Researcher: The target is a JAB domain-containing protein from Paenibacillus, possibly a single domain of it, and the binder is a nanobody.

Target: MPASHETRQEIWLCASCKKQISEHLTSGLPYETCGVLQGRADMDGLWIDNFIPIRNAAPDPLHHFSLHPEDWTKACLRGDSLIGLFHSHPHSPPLPSSEDLRQLPLFAGMLGVYLIGSPDGDDGEIELNGYRIRQGSDGGYTLQPAVIRHG

Starting nanobody: QVQLQESGGGLVQAGGSLRLSCTTSGFTGPIFLVSWFRQAPGEEREFVGAIIPSPDNTYYADSVKGRFTISRDNAKNTFYLQMNSLKTEDTAVYYCAAVEASNYYRGLRRREFYWGQGTQVTVSS

Folding the sequences together gives this model.
């Protein structure tokens, strides 16, 4: 680590984005859902201010997600604010699985934040965890837990 | 200064093959994504396929999967769309598009995207 004592960057999530994520997750049950995050980065953190749902194109959407290639490509081409990825775990905690980590290189070079959500009760509430996408010295990617601040 | 230049379109009989090229120039950073779209008259632009060059992962629309292949030649700054087993419904203007990689921690938050002018592909029966 550098000698700097700066705090780690935080993830700031707007209230409307959280609502959209919750609705997308809930409406897609029991299937995994996914989407992309738009926003910006500054000295204080990563700021998420828009959510775009993406169709899950996995052959087995009960247990996996795959970003629909057309939706994903269009999101990459729409503008300069794409900063992150979301997907859901309908039947497990919102922690990265080994499969999530194996697939990370497919999108990690362009993204800084990864959100994982799970249902939390029966009333549309969700548990949502945030991770910073980091590239190690070996060129591999990891997910570093980060605090989500709600705005 | 960034330019995408498509070539290789033309008239071909159904069942035949064509290879389209998308030559890139003027990029100052690495290319994150190159994609092919097509547009028939009176229709919206339709996704055909894409390549993310690091590592080379390719994606295809269901309507072309197994018939079309995207590849690249870094020495020529060129991406290819190999179209085999062409059908009359593949008739369209084909466009390539490219996205430069973003760099968040240097204060560069813009992702620039670029389109070519298109090349006509006509498949006759």
């Amino acid at each position: 680590m550098p000698a700097s004592h700066e705090t780690r960057q935080e993830i700031w999530l707007c209230a409307s984005c959280k609502k959209q994520i919750s609705e997308h997750l809930t409406s897609g049950l029991p299937y995994e859902t996914c989407g992309v995050l738009q926003g910006r980065a500054d000295m204080d953190g990563l700021w998420i201010d828009n959510f775009i749902p993406i169709r899950n194109a996995a052959p087995d959407p009960l247990h996996h997600f795959s970003l629909h290639p057309e939706d994903w490509t269009k999101a990459c081409l729409r503008g300069d604010s794409l900063i992150g990825l979301f997907h859901s775990h309908p039947h497990s905690p919102p922690l990265p699985s080994s499969e999530d980590l194996r697939q990370l290189p497919l999108f990690a070079g362009m993204l800084g934040v990864y959100l994982i959500g799970s249902p939390d009760g029966d009333d549309g509430e969700i548990e949502l965890n945030g991770y910073r996408i980091r590239q190690g010295s070996d060129g591999g990617y990891t997910l570093q837990p980060a605090v989500i601040r709600h705005g | 200064q960034v330019q995408l230049q498509e070539s290789g379109g033309g008239l071909v009989q159904a069942g035949g093959s064509l290879r389209l090229s998308c030559t890139t120039s003027g990029f100052t950073g690495p290319i994150f994504l190159v994609s092919w779209f097509r547009q028939a008259p009176g229709e919206e632009r339709e996704f055909v396929g894409a390549i993310i060059p690091s590592p080379d992962n390719t994606y295809y629309a269901d309507s072309v999967k197994g018939r079309f292949t995207i590849s690249r030649d870094n020495a020529k700054n060129t991406f290819y769309l190999q179209m085999n087993s062409l059908k009359t419904e593949d008739t369209a203007v084909y466009y390539c598009a490219a996205v430069e990689a973003s760099n968040y921690y240097r204060g560069l938050r813009r992702r620039e995207f670029y389109w070519g002018q298109g090349t006509q592909v006509t498949v006759s029966s």

Where do they meet?

Modeller: The site centres on the target's helical stretch from Pro69 to Leu77 and nearby loops. All structures and outcomes here are computed predictions, plausible but unconfirmed by measurement. Numbering is sequential along each chain and follows no antibody scheme.

Researcher: The first trial pairs p.Phe32Val with p.Leu33Thr in CDR1. What happens?

Modeller: Phe32 touches target Met110, and Leu33 meets target Thr73 and Cys76. The pair ranks lower than the start. No reliable pose emerges; lost hydrophobic surface may be responsible, at either position.

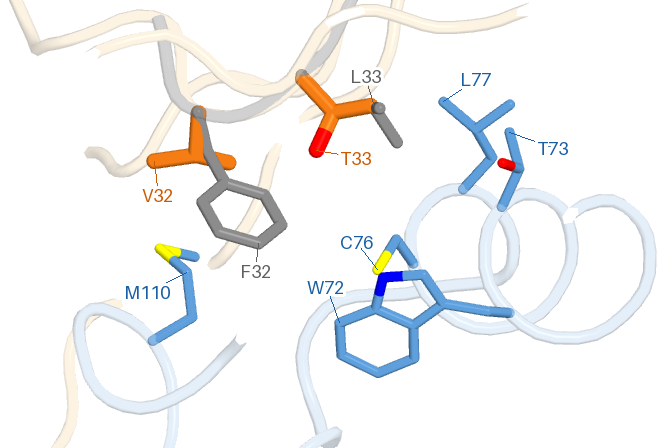
Substitution p.Phe32Val with p.Leu33Thr, overlaid on the earlier pose near Thr73, Cys76 and Met110, with old side chains gray, new ones orange and target residues blue. Here and below, any dashes link polar atoms that lie close in one sampled model; only those that persist from model to model count as bonds in the text.

Researcher: What about p.Arg111Trp in CDR3?

Modeller: Arg111 lies against target Asp80, Leu82 and Met110. The ranking is essentially unchanged. In a shifted pose, tryptophan keeps Met110 and hydrogen-bonds to the Leu82 backbone, while binder Leu108 reaches target Ala41, perhaps offsetting the lost Asp80 contact.

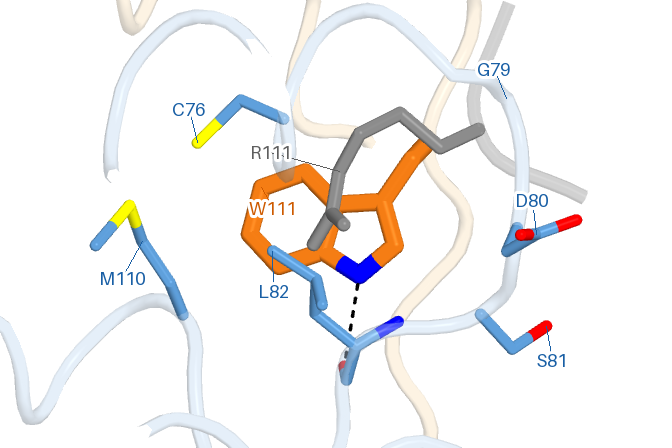
Substitution p.Arg111Trp beside target Asp80, Leu82 and Met110.

Researcher: And p.Arg111Tyr, replacing the same arginine?

Modeller: It ranks about level, so the start remains the running best. Tyrosine touches target Leu82 and Met110, hydrogen-bonding to the latter's backbone, and other CDR3 residues reach target Ala41 and Met43. Extra contacts evidently need not improve a design.

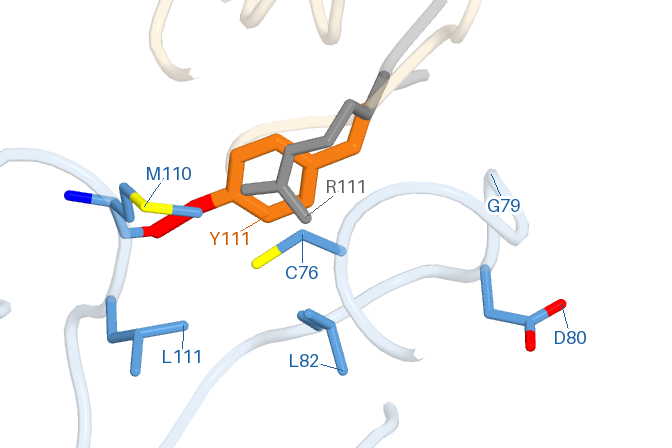
Substitution p.Arg111Tyr beside target Asp80, Leu82 and Met110.

Researcher: How does p.Phe113Trp fare?

Modeller: Phe113, in CDR3, rests on target Leu77 and Arg78. The substitution is a predicted loss. The larger ring may not fit, though there is no dependable pose to show it.

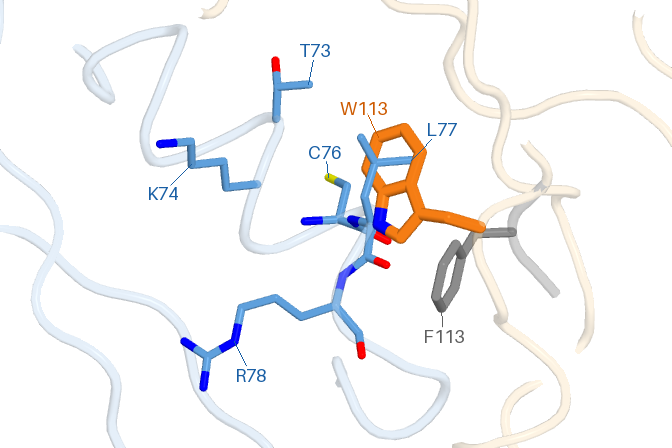
Substitution p.Phe113Trp overlaid on the earlier pose, near target Leu77 and Arg78.

Researcher: What does p.Ala97Asp do?

Modeller: Ala97, at the base of CDR3, touches target Leu77. Aspartate ranks lower. Its placement is uncertain, but burying a charge against leucine is probably costly.

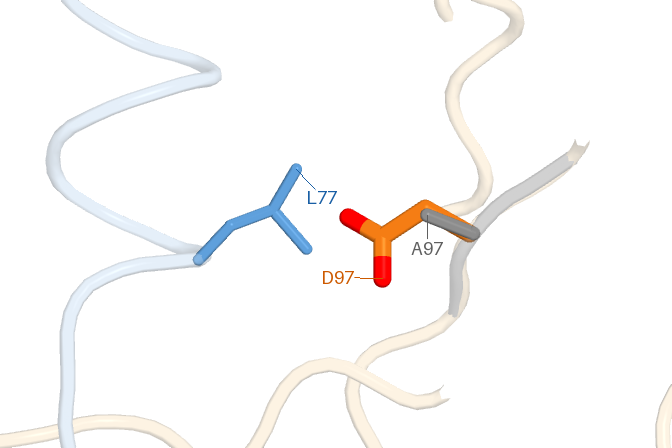
Substitution p.Ala97Asp overlaid on the earlier pose, near target Leu77.

Researcher: And nearby p.Val99Tyr?

Modeller: Val99 also contacts target Leu77. This is a predicted loss. The complex has no trustworthy pose; tyrosine may be too bulky beside the helix.

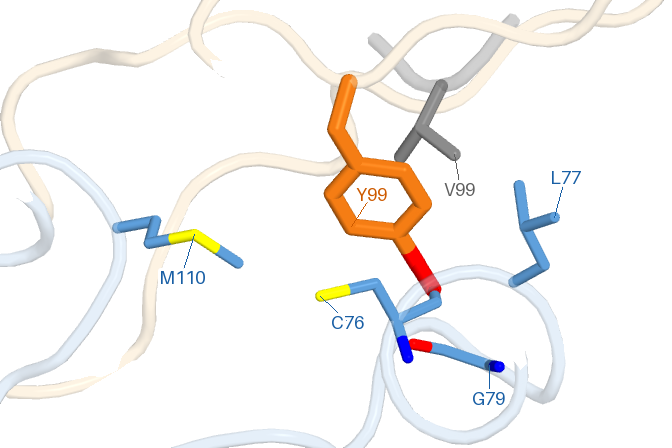
Substitution p.Val99Tyr with target Cys76, Leu77 and Met110.

Researcher: What comes of p.Asn57Ser in CDR2 with p.Ala101Gly in CDR3?

Modeller: Asn57 grazes target Leu106, and Ala101 has no consistent partner. Together the substitutions rank higher and become the running best. Ser57 still grazes Leu106, Gly101 brushes target Gly109, and binder Pro55 now meets Leu106. Smaller residues may let the loops settle, but neither substitution can be credited alone.

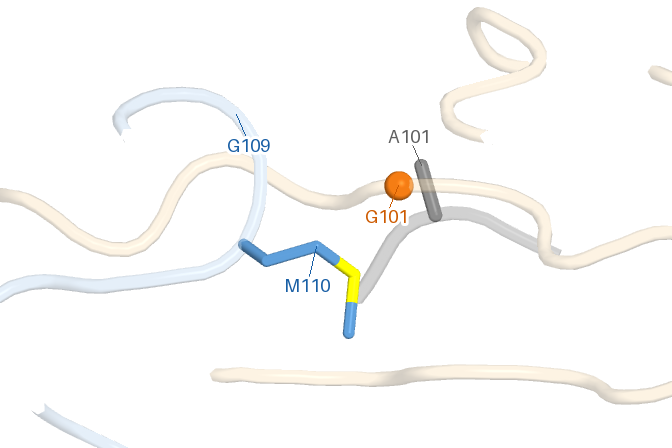
Substitution p.Ala101Gly near target Gly109 and Met110.

Researcher: On that background, what about p.Leu33Ser?

Modeller: Leu33 covers target Thr73 and Cys76. The predicted loss is large. No reliable pose remains, suggesting that small, polar serine cannot replace leucine's hydrophobic cover on the helix.

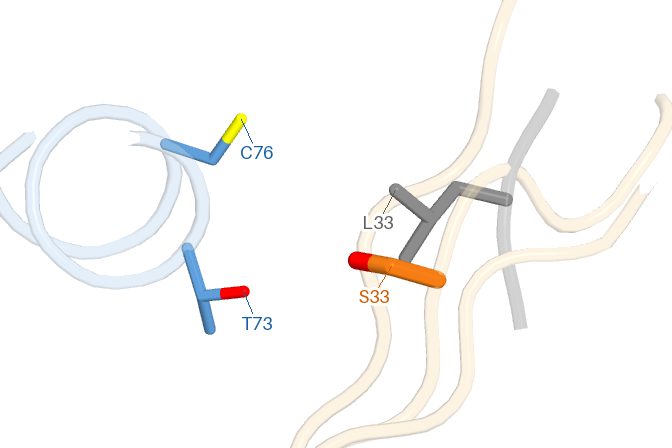
Substitution p.Leu33Ser with target Thr73 and Cys76.

Researcher: And p.Val99His with p.Tyr104Gln, both in CDR3?

Modeller: In the running best, Val99 touches target Cys76, Leu77 and Met110, while Tyr104 lies against target Leu46, Ile83, Leu111 and Gly112. The pair ranks far lower. The pose moves: His99 keeps only Met110, and Gln104 makes a backbone hydrogen bond with target Tyr141. Despite some new contacts elsewhere, binder Leu33 leaves Thr73 and Cys76. Both substitutions bring polar groups to largely hydrophobic surfaces, so either could be responsible.

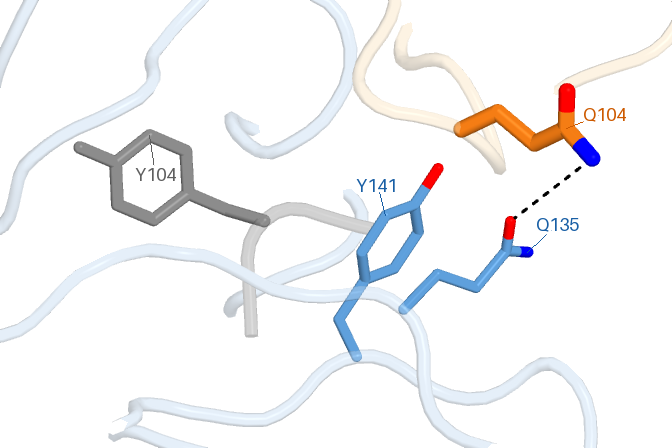
Substitution p.Tyr104Gln near target Gln135 and Tyr141, with the old binder overlaid on the new pose.

Researcher: What happens with p.Pro55Ala in CDR2?

Modeller: Pro55 sits against target Leu106. Alanine brings a predicted gain and is carried forward. It touches both Pro105 and Leu106, binder Ser54 hydrogen-bonds to the Pro105 backbone, and binder Phe32 reaches target Cys76. Removing proline's constraint probably lets the loop fit more closely.

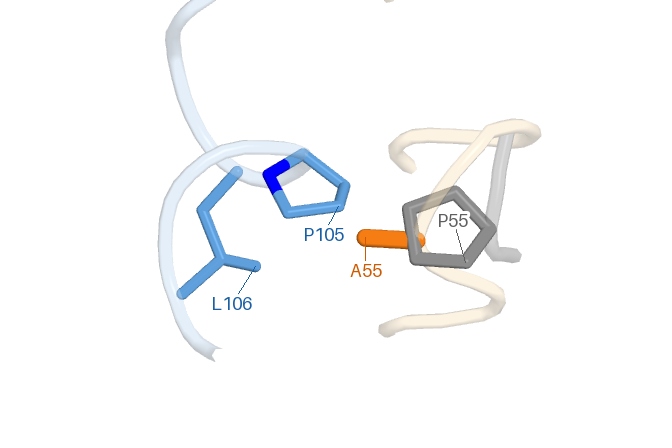
Substitution p.Pro55Ala beside target Pro105 and Leu106.

Researcher: How about p.Phe32Tyr?

Modeller: Phe32 now nestles among target Trp72, Cys76, Leu106, Phe107, Gly109 and Met110. Tyrosine ranks lower. It retains only Gly109 and Met110, and binder Ser102 and Tyr104 lose hydrogen bonds to the target backbone. The added hydroxyl seems ill suited to this hydrophobic pocket.

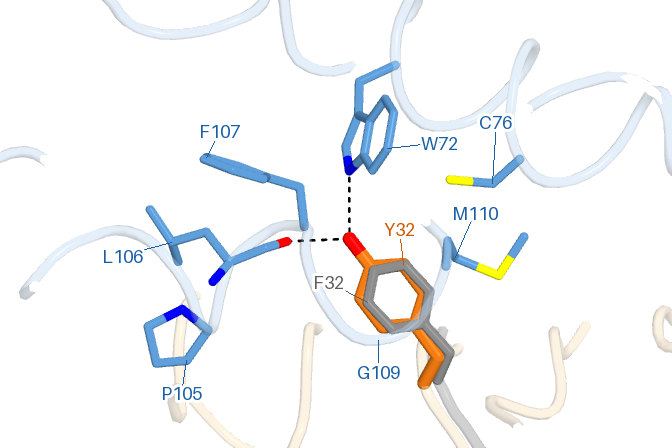
Substitution p.Phe32Tyr with target Trp72, Cys76, Leu106, Phe107 and Met110.

Researcher: And p.Ala55Asn?

Modeller: Ala55 contacts target Pro105 and Leu106. A large predicted loss follows. The binder shifts, asparagine only skims Leu106, and the Ser54 hydrogen bond disappears. A larger, polar side chain apparently spoils the close approach.

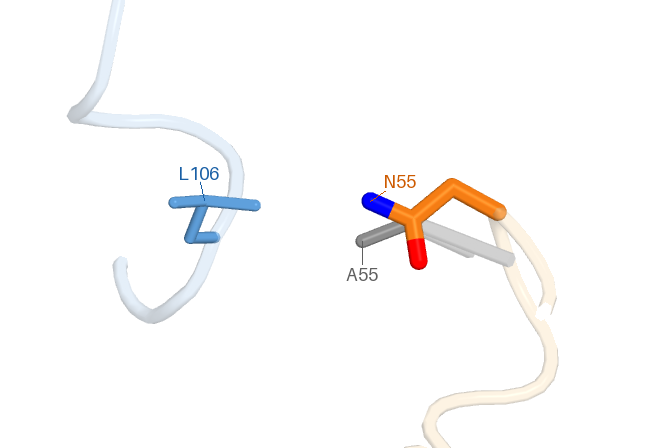
Substitution p.Ala55Asn near target Leu106, with the old binder overlaid on the new pose.

Researcher: What about combining p.Phe32Val and p.Ala55Trp?

Modeller: Phe32 occupies its pocket, with Ala55 against target Pro105 and Leu106. This variant ranks far lower and lacks a dependable pose. Valine may underfill the pocket and tryptophan may crowd its rim, but the trial cannot separate them.

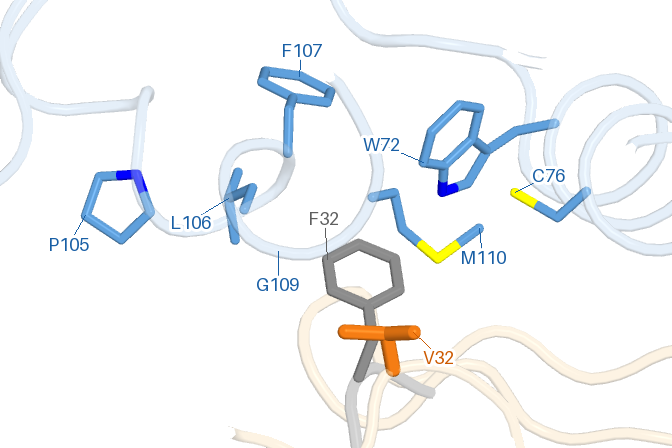
Substitution p.Phe32Val with target Trp72, Leu106, Phe107 and Met110.

Researcher: How does p.Phe113Ala compare?

Modeller: In the running best, Phe113 touches target Gly79. Alanine ranks higher and is kept. It contacts target Leu77, although the Ser54 hydrogen bond is lost. Given tryptophan's earlier loss, less bulk seems to suit this spot.

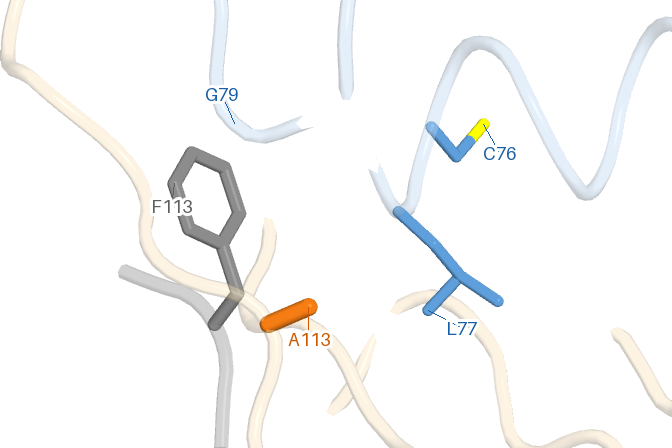
Substitution p.Phe113Ala beside target Cys76, Leu77 and Gly79.

Researcher: And p.Gly101Asn with p.Leu108Gly in CDR3?

Modeller: Gly101 brushes target Gly109 and Met110, while Leu108 leans on target Arg40 and Ala41. The pair yields a predicted gain and becomes the running best. Asn101 rests against Gly109, and Gly108 has no lasting contact. Binder Tyr104 reaches Arg40 and hydrogen-bonds to the target's Gly39 backbone, and Ser54 regains its bond, though Val99 loses Met110. CDR3 may be rearranging favorably, through either substitution or both.

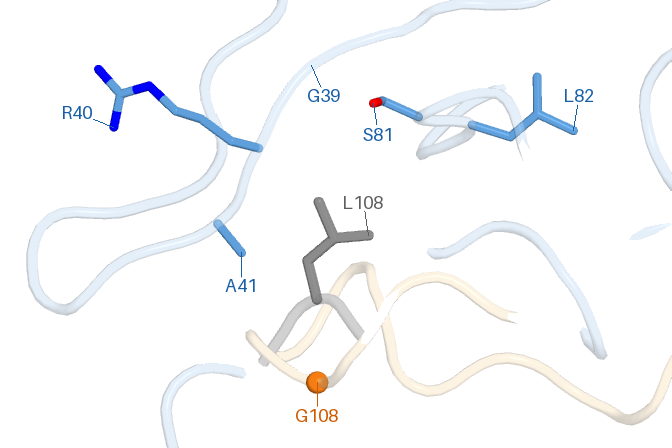
Substitution p.Leu108Gly near target Gly39, Arg40 and Ala41.

Researcher: What does p.Phe32Pro do?

Modeller: Phe32 still fills the pocket that includes target Trp72, Phe107 and Met110. Proline ranks far lower. In an altered pose it keeps only Met110, and binder Leu33 loses target Leu77. Proline probably leaves the pocket empty and may distort CDR1.

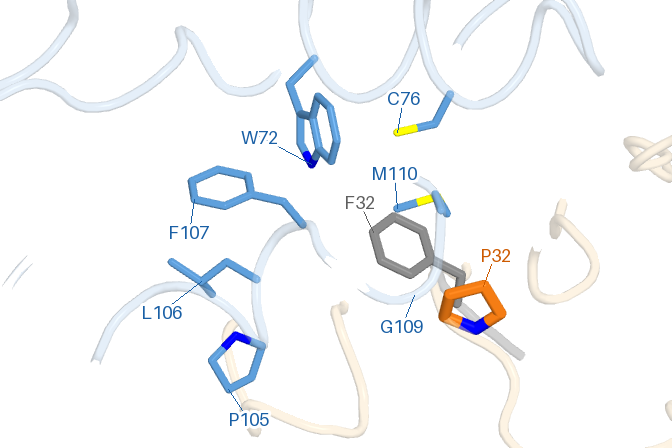
Substitution p.Phe32Pro with target Trp72, Cys76, Phe107 and Met110.

Researcher: Which design is best overall?

Modeller: The one carrying p.Pro55Ala, p.Asn57Ser, p.Ala101Asn, p.Leu108Gly and p.Phe113Ala. It ranks far higher than the start, with a confidently predicted interface.

Its sequence: QVQLQESGGGLVQAGGSLRLSCTTSGFTGPIFLVSWFRQAPGEEREFVGAIIPSADSTYYADSVKGRFTISRDNAKNTFYLQMNSLKTEDTAVYYCAAVENSNYYRGGRRREAYWGQGTQVTVSS

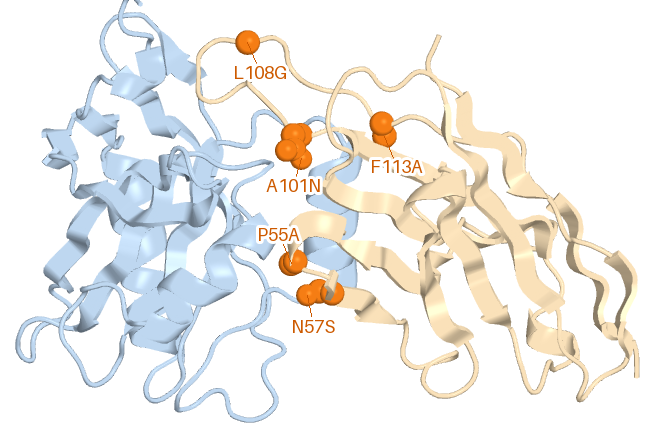
The final complex, with the target pale blue, the binder pale orange and side chains differing from the start as orange spheres.

Researcher: What does this target want from a binder?

Modeller: The predictions favor hydrophobic cover on its helix and the adjoining pocket: phenylalanine at binder position 32, leucine at 33, and compact, nonpolar Ala97, Val99 and Ala113 around target Leu77. Framework Phe37, Phe47 and Trp115 also line the helix, though no trial varies them.

In CDR2, they favor alanine at 55 against target Pro105 and Leu106. In CDR3, Tyr104 and Tyr105 cover target Ile83, while Ser102 and Tyr104 hydrogen-bond to the target backbone, though none is tested alone. Ser57, Asn101 and Gly108 have support only from paired substitutions, and position 111 tolerates aromatics without benefit.

The predictions argue against a hydroxyl or proline at 32, serine at 33, a negative charge at 97, and extra bulk at 55, 99 or 113.